Interviewer: The starting design is an 86-residue minibinder against a UPF0033 domain-containing protein from Vibrio.

The target is MEPILVDLRQQRCPIALLLAKRATAALLPNQSLTILIADPASLHDIEQYMAQLPVHCQRTPHREYDSLMVSQESCSNV

The binder starts as SEIEEFKRIAESFKREYRRYVKENGGSDRETAIEFAKRFVEAVKRINPSEELAEFLEEVVETFELVEDPQEKFDLFIDNVIDLVMQ

In silico complex, binder last:
Amino acid sequence: MEPILVDLRQQRCPIALLLAKRATAALLPNQSLTILIADPASLHDIEQYMAQLPVHCQRTPHREYDSLMVSQESCSNV
Amino acid sequence: SEIEEFKRIAESFKREYRRYVKENGGSDRETAIEFAKRFVEAVKRINPSEELAEFLEEVVETFELVEDPQEKFDLFIDNVIDLVMQ
Repeated sequence: MEPILVDLRQQRCPIALLLAKRATAALLPNQSLTILIADPASLHDIEQYMAQLPVHCQRTPHREYDSLMVSQESCSNV
Repeated sequence: SEIEEFKRIAESFKREYRRYVKENGGSDRETAIEFAKRFVEAVKRINPSEELAEFLEEVVETFELVEDPQEKFDLFIDNVIDLVMQ
């Protein structure tokens, strides 16, 4: 399984959220997605958006940015 | 060129929004979204590409999800133009 990397550290509102939405929508059940986000407002918006979805989302803070790991929940009956 | 027209429209809307904020002592979510929609419609008239129109609709829908869009209108304009010009 190959993790997908989307680097949004140079992106701000609303493009950061738009690109995160696109990447998550394209995520296959056997894939994981790592998103790099430097803008705190964009991180907030992205996390709020992800909370609406059946995905597992784990944030790892770094010095100058945050890493957000996203994967679909394994039991997708819908 | 289309690029110069996009930049001109972008600067015009940023000035109009700043004037609105100054005259009204602020803005709100509904107003920021209305300005964003008007901007997108102006850009669509310059370039009637179906791909651009779909992109711009997605951007407006995304802006509707943003917290406090009234504080981010200039940023919205700048970032949309940056992507369109790529």

How does it sit?

Designer: Its third and fourth helices and the loop between them cover the target's Cys13, Pro14, Ile15, Leu17 and Leu18. Around that largely nonpolar patch, binder Glu58 pairs with target Arg22, Lys72 with target Asp45, and Glu67 hydrogen-bonds to target His44. All structures and binding outcomes here are computed predictions, not measurements. Each variant is compared with its parent, the best design so far.

Interviewer: Binder Glu58 also packs on target Leu18, and Asn79 hydrogen-bonds to the target's Cys13 backbone. Before I order Glu58Ser with Asn79Gln, do they hurt binding?

Designer: Yes, predicted binding suffers. Gln79 reaches the target's Arg12 backbone, Pro14 and Ile15, but short, uncharged Ser58 loses the salt bridge, which may outweigh those gains.

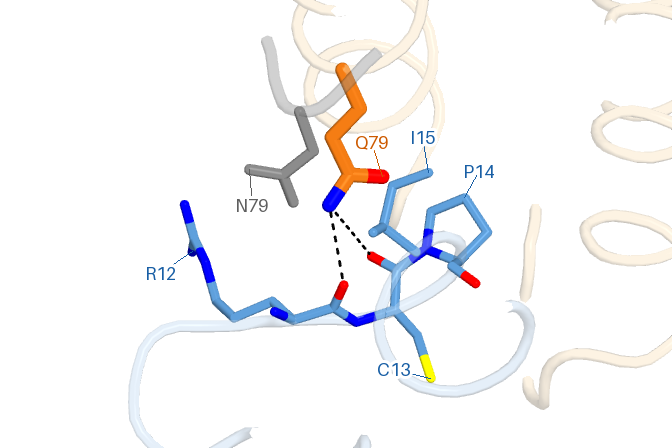
Asn79Gln near target Arg12, Cys13, Pro14 and Ile15, with the old side chain gray, the new one orange and target residues blue. In every panel, a dashed line is a polar contact in that particular model; the discussion ignores those that don't recur across predictions.

Interviewer: Binder Val59 rests on target Leu18. Would Val59Leu with Glu58Asn make a stronger or weaker binder?

Designer: Weaker, in the model. Leu59 extends to target Pro14 and Ile15, while Asn58 only grazes Leu18. Again, extra packing seems not to repay the lost charge pair.

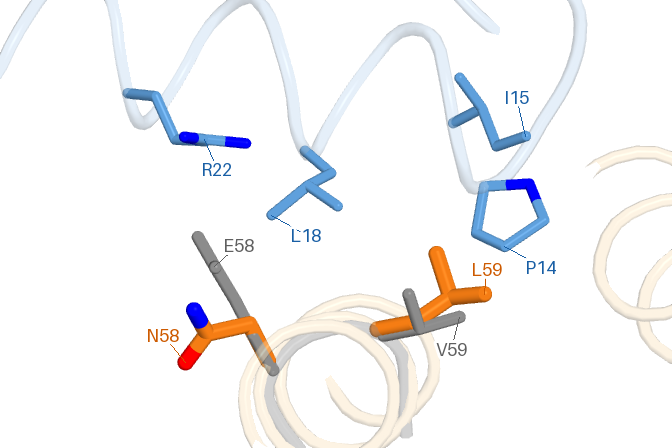
Val59Leu and Glu58Asn beside target Pro14, Ile15, Leu18 and Arg22.

Interviewer: Binder Phe55 just brushes target Ile15, Leu18 and Arg22. Is Phe55Lys with Asn79Glu worth it?

Designer: Probably not; binding is predicted to fall. Glu79 trades the backbone hydrogen bond for a salt bridge to target Arg12. Lys55 brings positive charge near target Arg22, possibly a poor match, and Val59 shifts from target Leu18 to Ile15.

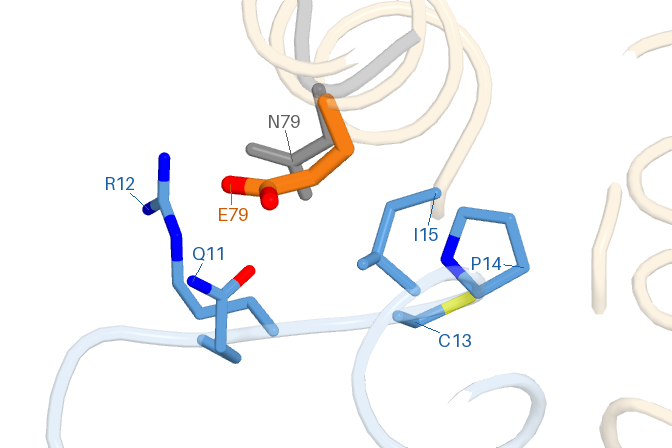
Asn79Glu with the target stretch from Gln11 to Ile15.

Interviewer: Glu4 and Ala10, in the binder's first helix, have no lasting target contact. Do Glu4Arg and Ala10Gly cost anything?

Designer: No, they actually help predicted binding, and both carry into the new parent. Neither new residue engages the target, so the contacts don't explain it.

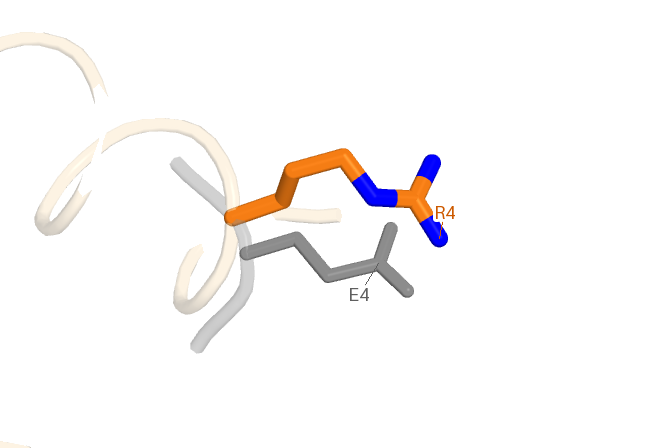
Glu4Arg, with no target residue close enough to draw.

Interviewer: Binder Lys22 is off the interface, Glu67 holds target His44 and Asp45, and Leu75 packs on target Arg12 and Cys13. Stronger or weaker with Lys22Glu, Glu67Ser and Leu75Ser?

Designer: Weaker, by prediction. Ser67 hydrogen-bonds to target Asp45 but lets go of His44, Ser75 hardly meets Cys13, and Glu22 stays clear. Losing His44 is a plausible cause, though it isn't isolated.

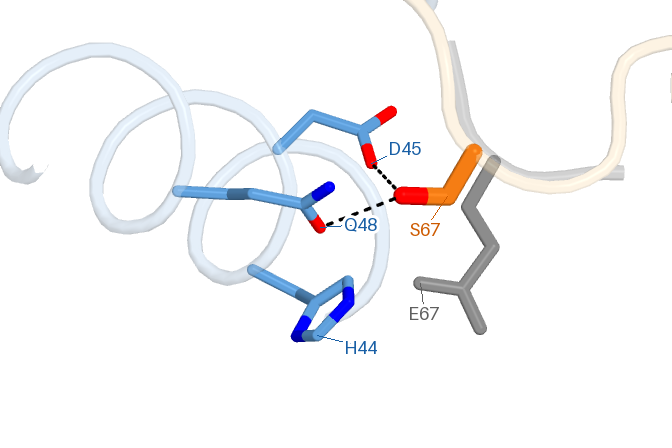
Glu67Ser near target His44, Asp45 and Gln48.

Interviewer: What about Leu75Ser with Asn79Ser, at the residues flanking target Cys13, plus Glu16Asp away from the interface? Worth it?

Designer: Probably, yes. A gain is predicted, and all three join the parent. Both serines hydrogen-bond to the target's Cys13 backbone, and Ser79 packs on Ile15; Asp16 stays clear. Binder Phe55 gains packing on target Leu18, and Val59 on Ile15. Small polar side chains may let the helix settle closer, though Ser75 also appeared in the previous, weaker variant.

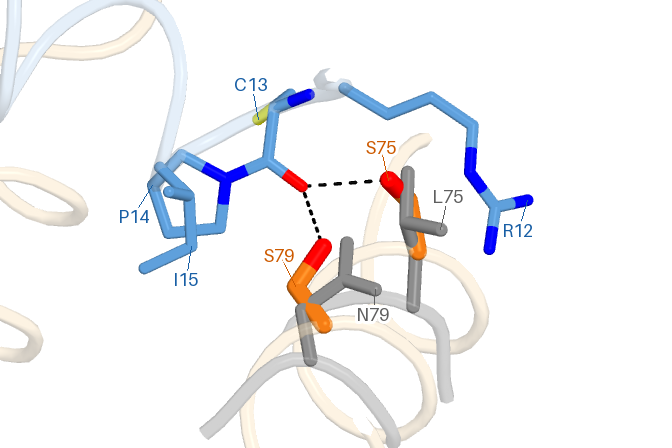
Asn79Ser and Leu75Ser alongside target Arg12, Cys13, Pro14 and Ile15.

Interviewer: Binder Thr62 lies on target Leu17 and Leu18, while Lys72 packs on Cys13 and pairs with Asp45. Would Thr62Ser with Lys72Leu do harm?

Designer: Yes, predicted binding drops sharply. Ser62 still meets both leucines, but Leu72 scarcely reaches its partners, and Ser79 loses its hydrogen bond. I suspect the missing positive charge opposite target Asp45.

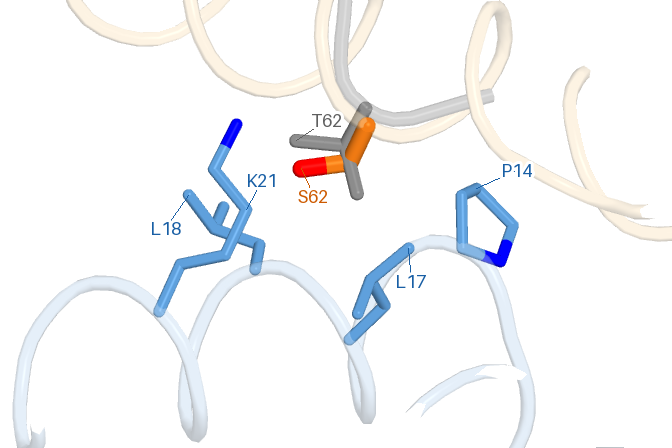
Thr62Ser facing target Pro14, Leu17, Leu18 and Lys21.

Interviewer: At those same positions, would you call Thr62Asp with Lys72Leu stronger or weaker?

Designer: Much weaker in the prediction, with no reliable placement on the target. Burying a carboxylate against leucines would be costly, on top of losing the lysine.

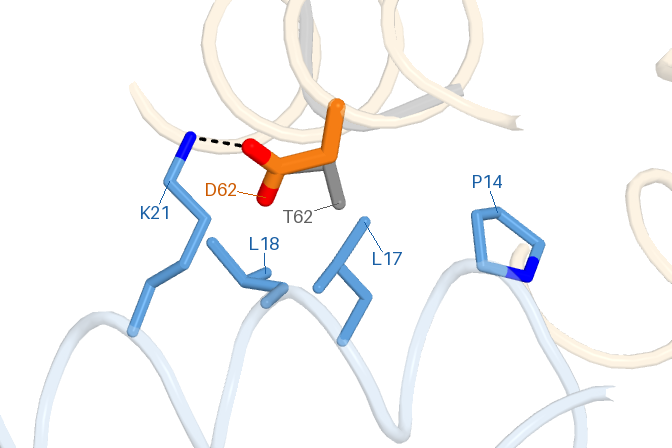
Thr62Asp with target Pro14, Leu17, Leu18 and Lys21.

Interviewer: Binder Phe76 sits on target Pro14, and Leu83 on Ile15. Are Phe76Trp and Leu83Gln worth trying with Lys72Val, at the Asp45 salt bridge?

Designer: Probably not; a steep fall is predicted. Trp76 keeps Pro14, but Val72 and Gln83 only skim the target, and neighboring packing loosens. The salt bridge is gone again, although all three replacements could contribute.

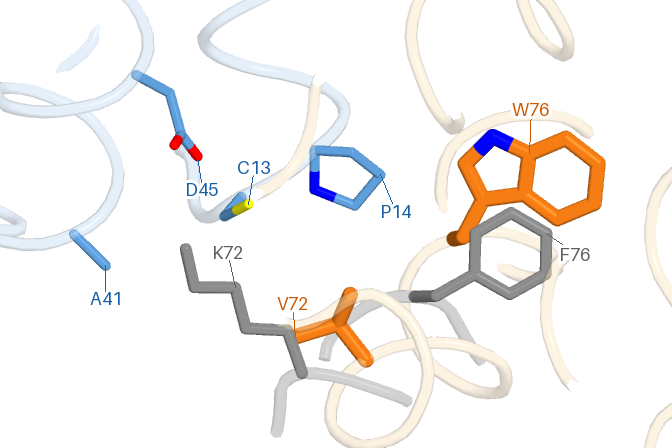
Lys72Val and Phe76Trp near target Cys13, Pro14, Ala41 and Asp45.

Interviewer: Binder Glu58 and Thr62 both touch target Leu18. Before I order Glu58Asp with Thr62Trp, does binding suffer?

Designer: Yes, badly, according to the model, which finds no dependable arrangement. Tryptophan may be too bulky against the leucines, and aspartate may fall short of target Arg22.

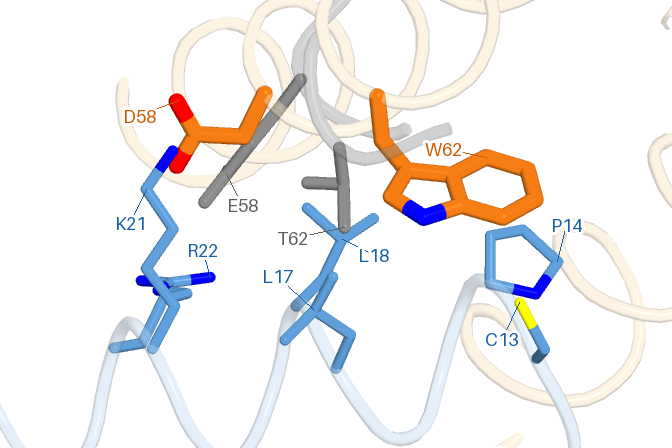
Thr62Trp and Glu58Asp near target Leu17, Leu18, Lys21 and Arg22.

Interviewer: Glu58Met and Lys72Glu change the binder's partners for target Arg22 and Asp45. Stronger or weaker?

Designer: Far weaker, as modeled. Met58 makes no lasting contact. Glu72 still packs on target Cys13, but puts an acid where Asp45 had a positive partner. Losing both salt bridges is the likely reason.

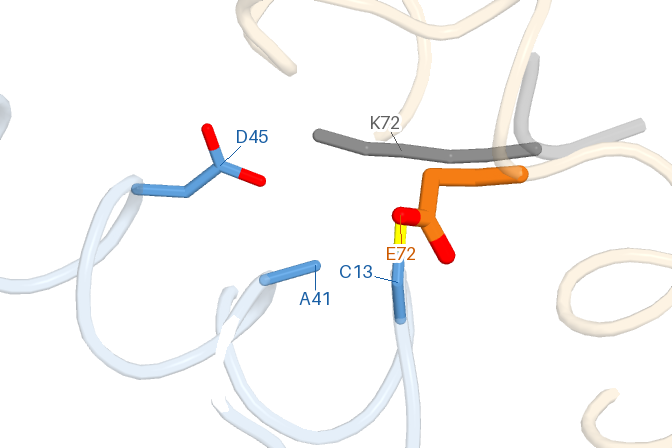
Lys72Glu beside target Cys13, Ala41 and Asp45.

Interviewer: Binder Phe55 now packs on target Leu18. Is Phe55Leu worthwhile, together with Lys22Glu off the interface?

Designer: Not for binding; little change is expected, so the parent stays. Leu55 merely brushes target Arg22, and Glu22 stays clear. The phenylalanine's contact appears dispensable.

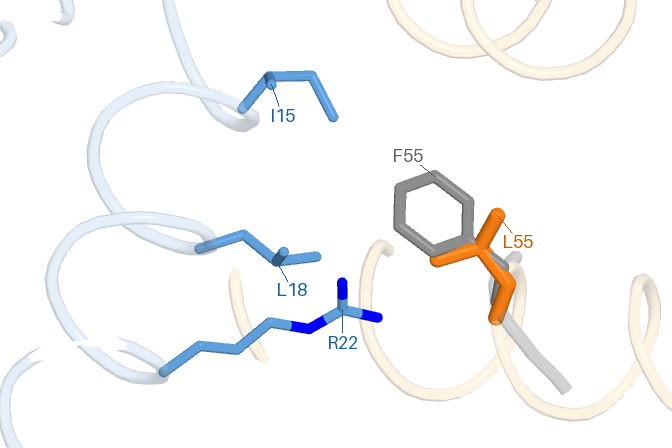
Phe55Leu near target Ile15, Leu18 and Arg22.

Interviewer: Binder Leu65 packs on target Tyr49. Does Leu65Ile hurt, combined with Phe55Met at the Leu18 contact?

Designer: Yes, the predicted loss is large. Ile65 packs on target Leu17 instead of Tyr49, and Met55 only grazes Arg22. Since Leu55 gave up the same contact harmlessly, I suspect position 65, where isoleucine's branching may suit the helix and the tyrosine less well.

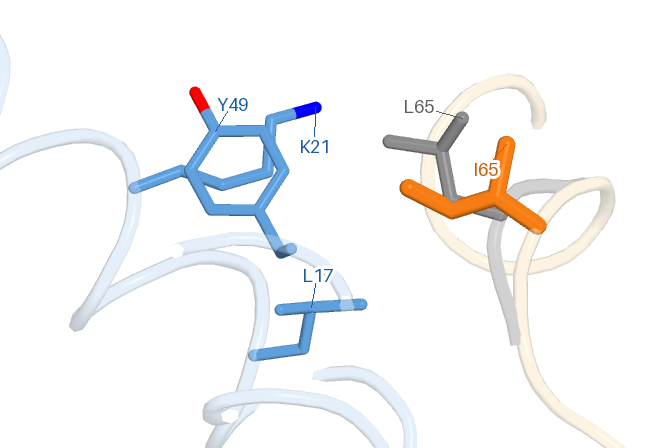
Leu65Ile among target Leu17, Lys21 and Tyr49.

Interviewer: And Leu65Lys with Glu67Lys, at the contacts to target Tyr49 and His44? Stronger or weaker?

Designer: Predicted to be weaker. Lys65 leaves Tyr49 and brushes target Lys21, a like charge. Lys67 keeps its packing on His44 and the backbone bond to Asp45, but loses the His44 hydrogen bond. Either could account for it.

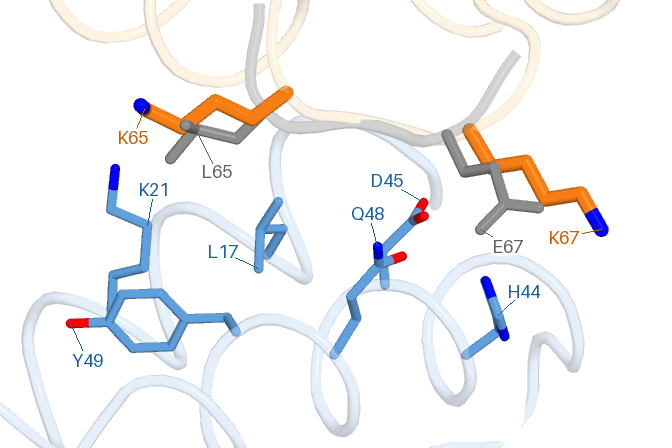
Glu67Lys and Leu65Lys near target Lys21, His44, Asp45 and Tyr49.

Interviewer: I'm thinking about Thr62Asp, Lys72Asp and Phe76Trp, where the binder meets the target's leucines, Asp45 and Pro14. Worth it?

Designer: Probably not; predicted binding falls a long way, and no convincing complex emerges. One acid would face nonpolar surface and the other a fellow acid, so the tryptophan can't be judged separately.

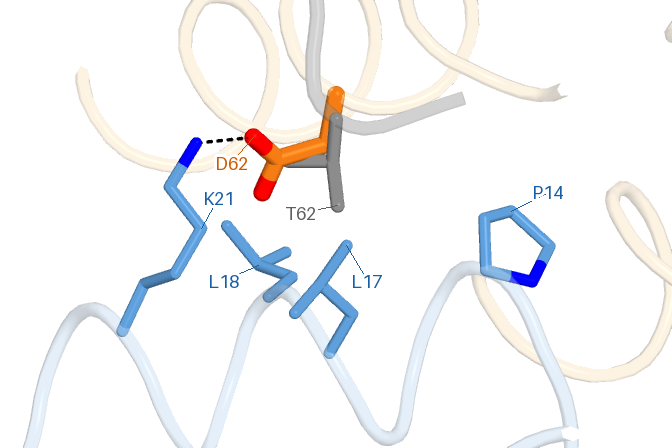
Thr62Asp opposite target Pro14, Leu17, Leu18 and Lys21.

Interviewer: Binder Phe63 covers target Cys13 and Pro14. Would Phe63Trp hurt, alongside Glu58Trp and Glu67Asp at the Arg22 and His44 contacts?

Designer: Yes, severely in the prediction, and the binder's position becomes uncertain. Two bulky rings may crowd the interface, while Trp58 cannot form the salt bridge and Asp67 has less reach.

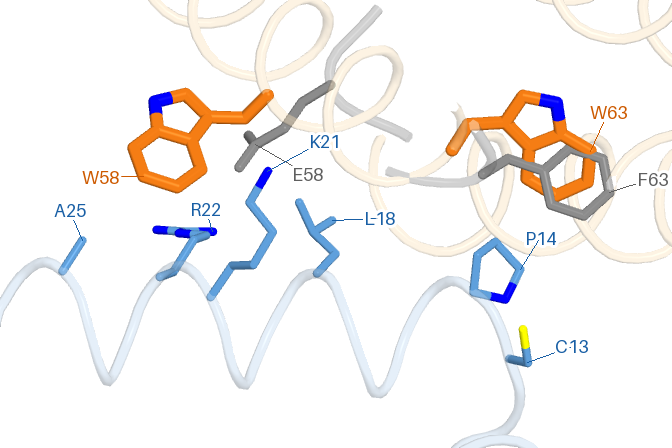
Glu58Trp and Phe63Trp near target Cys13, Pro14, Leu18 and Arg22.

Interviewer: Binder Glu50, in the third helix, has no lasting target contact, and Phe76 rests on target Pro14. Stronger or weaker with Glu50Pro and Phe76Leu?

Designer: Stronger, the model says, and both enter the parent. Leu76 keeps Pro14, and Pro50 stays off the target. Some contacts actually disappear, including Ser79's hydrogen bond, so they don't explain the gain. Proline might steady the start of its helix, or leucine might fit more comfortably.

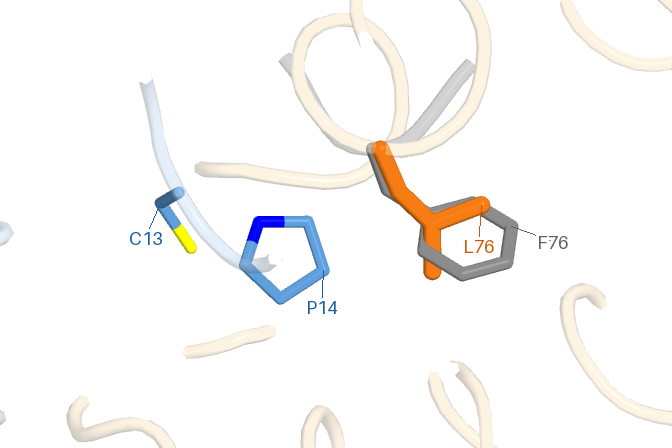
Phe76Leu beside target Cys13 and Pro14.

Interviewer: Binder Ser75 hydrogen-bonds to the target's Cys13 backbone, and Ser79 packs on Ile15. Are Ser75Glu and Ser79Tyr worth making?

Designer: Probably not; a large drop is predicted. Tyr79 packs on target Ile15 and Leu18, but Glu75 loses the hydrogen bond, and the salt bridges from Lys72 to target Asp45 and Asp82 to target Arg12 vanish. The larger side chains probably push the fourth helix out of place.

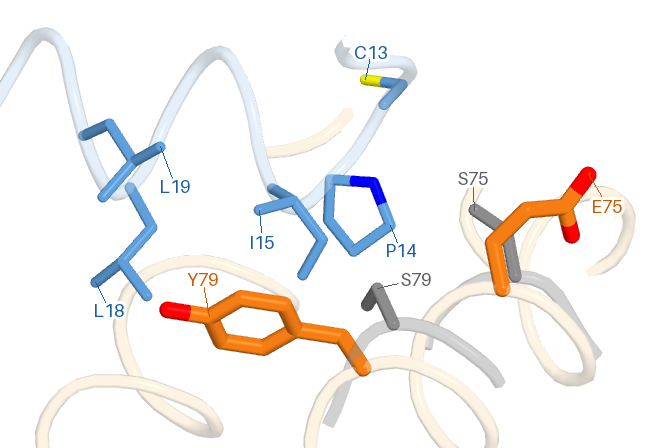
Ser79Tyr and Ser75Glu near target Cys13, Pro14, Ile15 and Leu18, with the old binder laid onto the new pose.

Interviewer: Which design is best overall?

Designer: The one carrying Glu4Arg, Ala10Gly, Glu16Asp, Glu50Pro, Leu75Ser, Phe76Leu and Asn79Ser. It is predicted to bind far better than the start, with a confidently modeled interface.

Its sequence is SEIREFKRIGESFKRDYRRYVKENGGSDRETAIEFAKRFVEAVKRINPSPELAEFLEEVVETFELVEDPQEKFDSLIDSVIDLVMQ

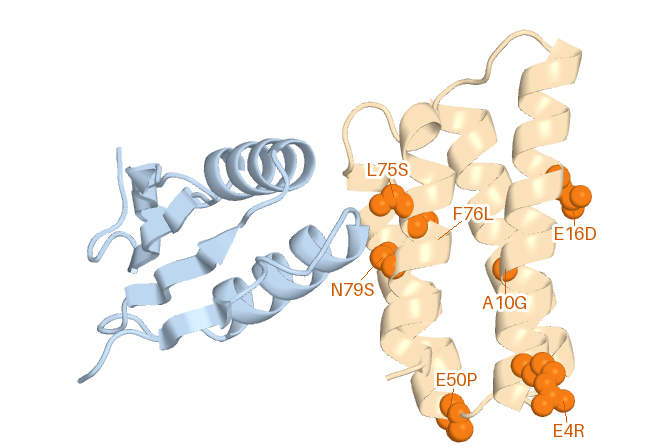
The whole final complex, with the target pale blue, the binder pale orange and side chains that differ from the start as orange spheres.

Interviewer: So what does this target want from a binder?

Designer: The predictions favor a snug, mostly nonpolar center: binder Val59 and Thr62 on the target's leucines, Phe63 and Leu76 on Pro14, Leu65 on Tyr49, and Val66 by Cys13. Around it they favor complementary charges, with Glu58 for target Arg22, Lys72 for Asp45 and Asp82 for Arg12, plus Glu67 to hydrogen-bond with His44. Small residues suit binder positions 75 and 79, with Ser75 bonding to the target's Cys13 backbone. Position 55 accepts phenylalanine or leucine.

They argue against giving up Glu58 or Lys72, putting acid or bulk at 62, displacing Leu65 and enlarging the two serines. Because replacements always came in groups, these preferences are inferences, but extra packing repeatedly failed to rescue predicted binding when a salt bridge was lost.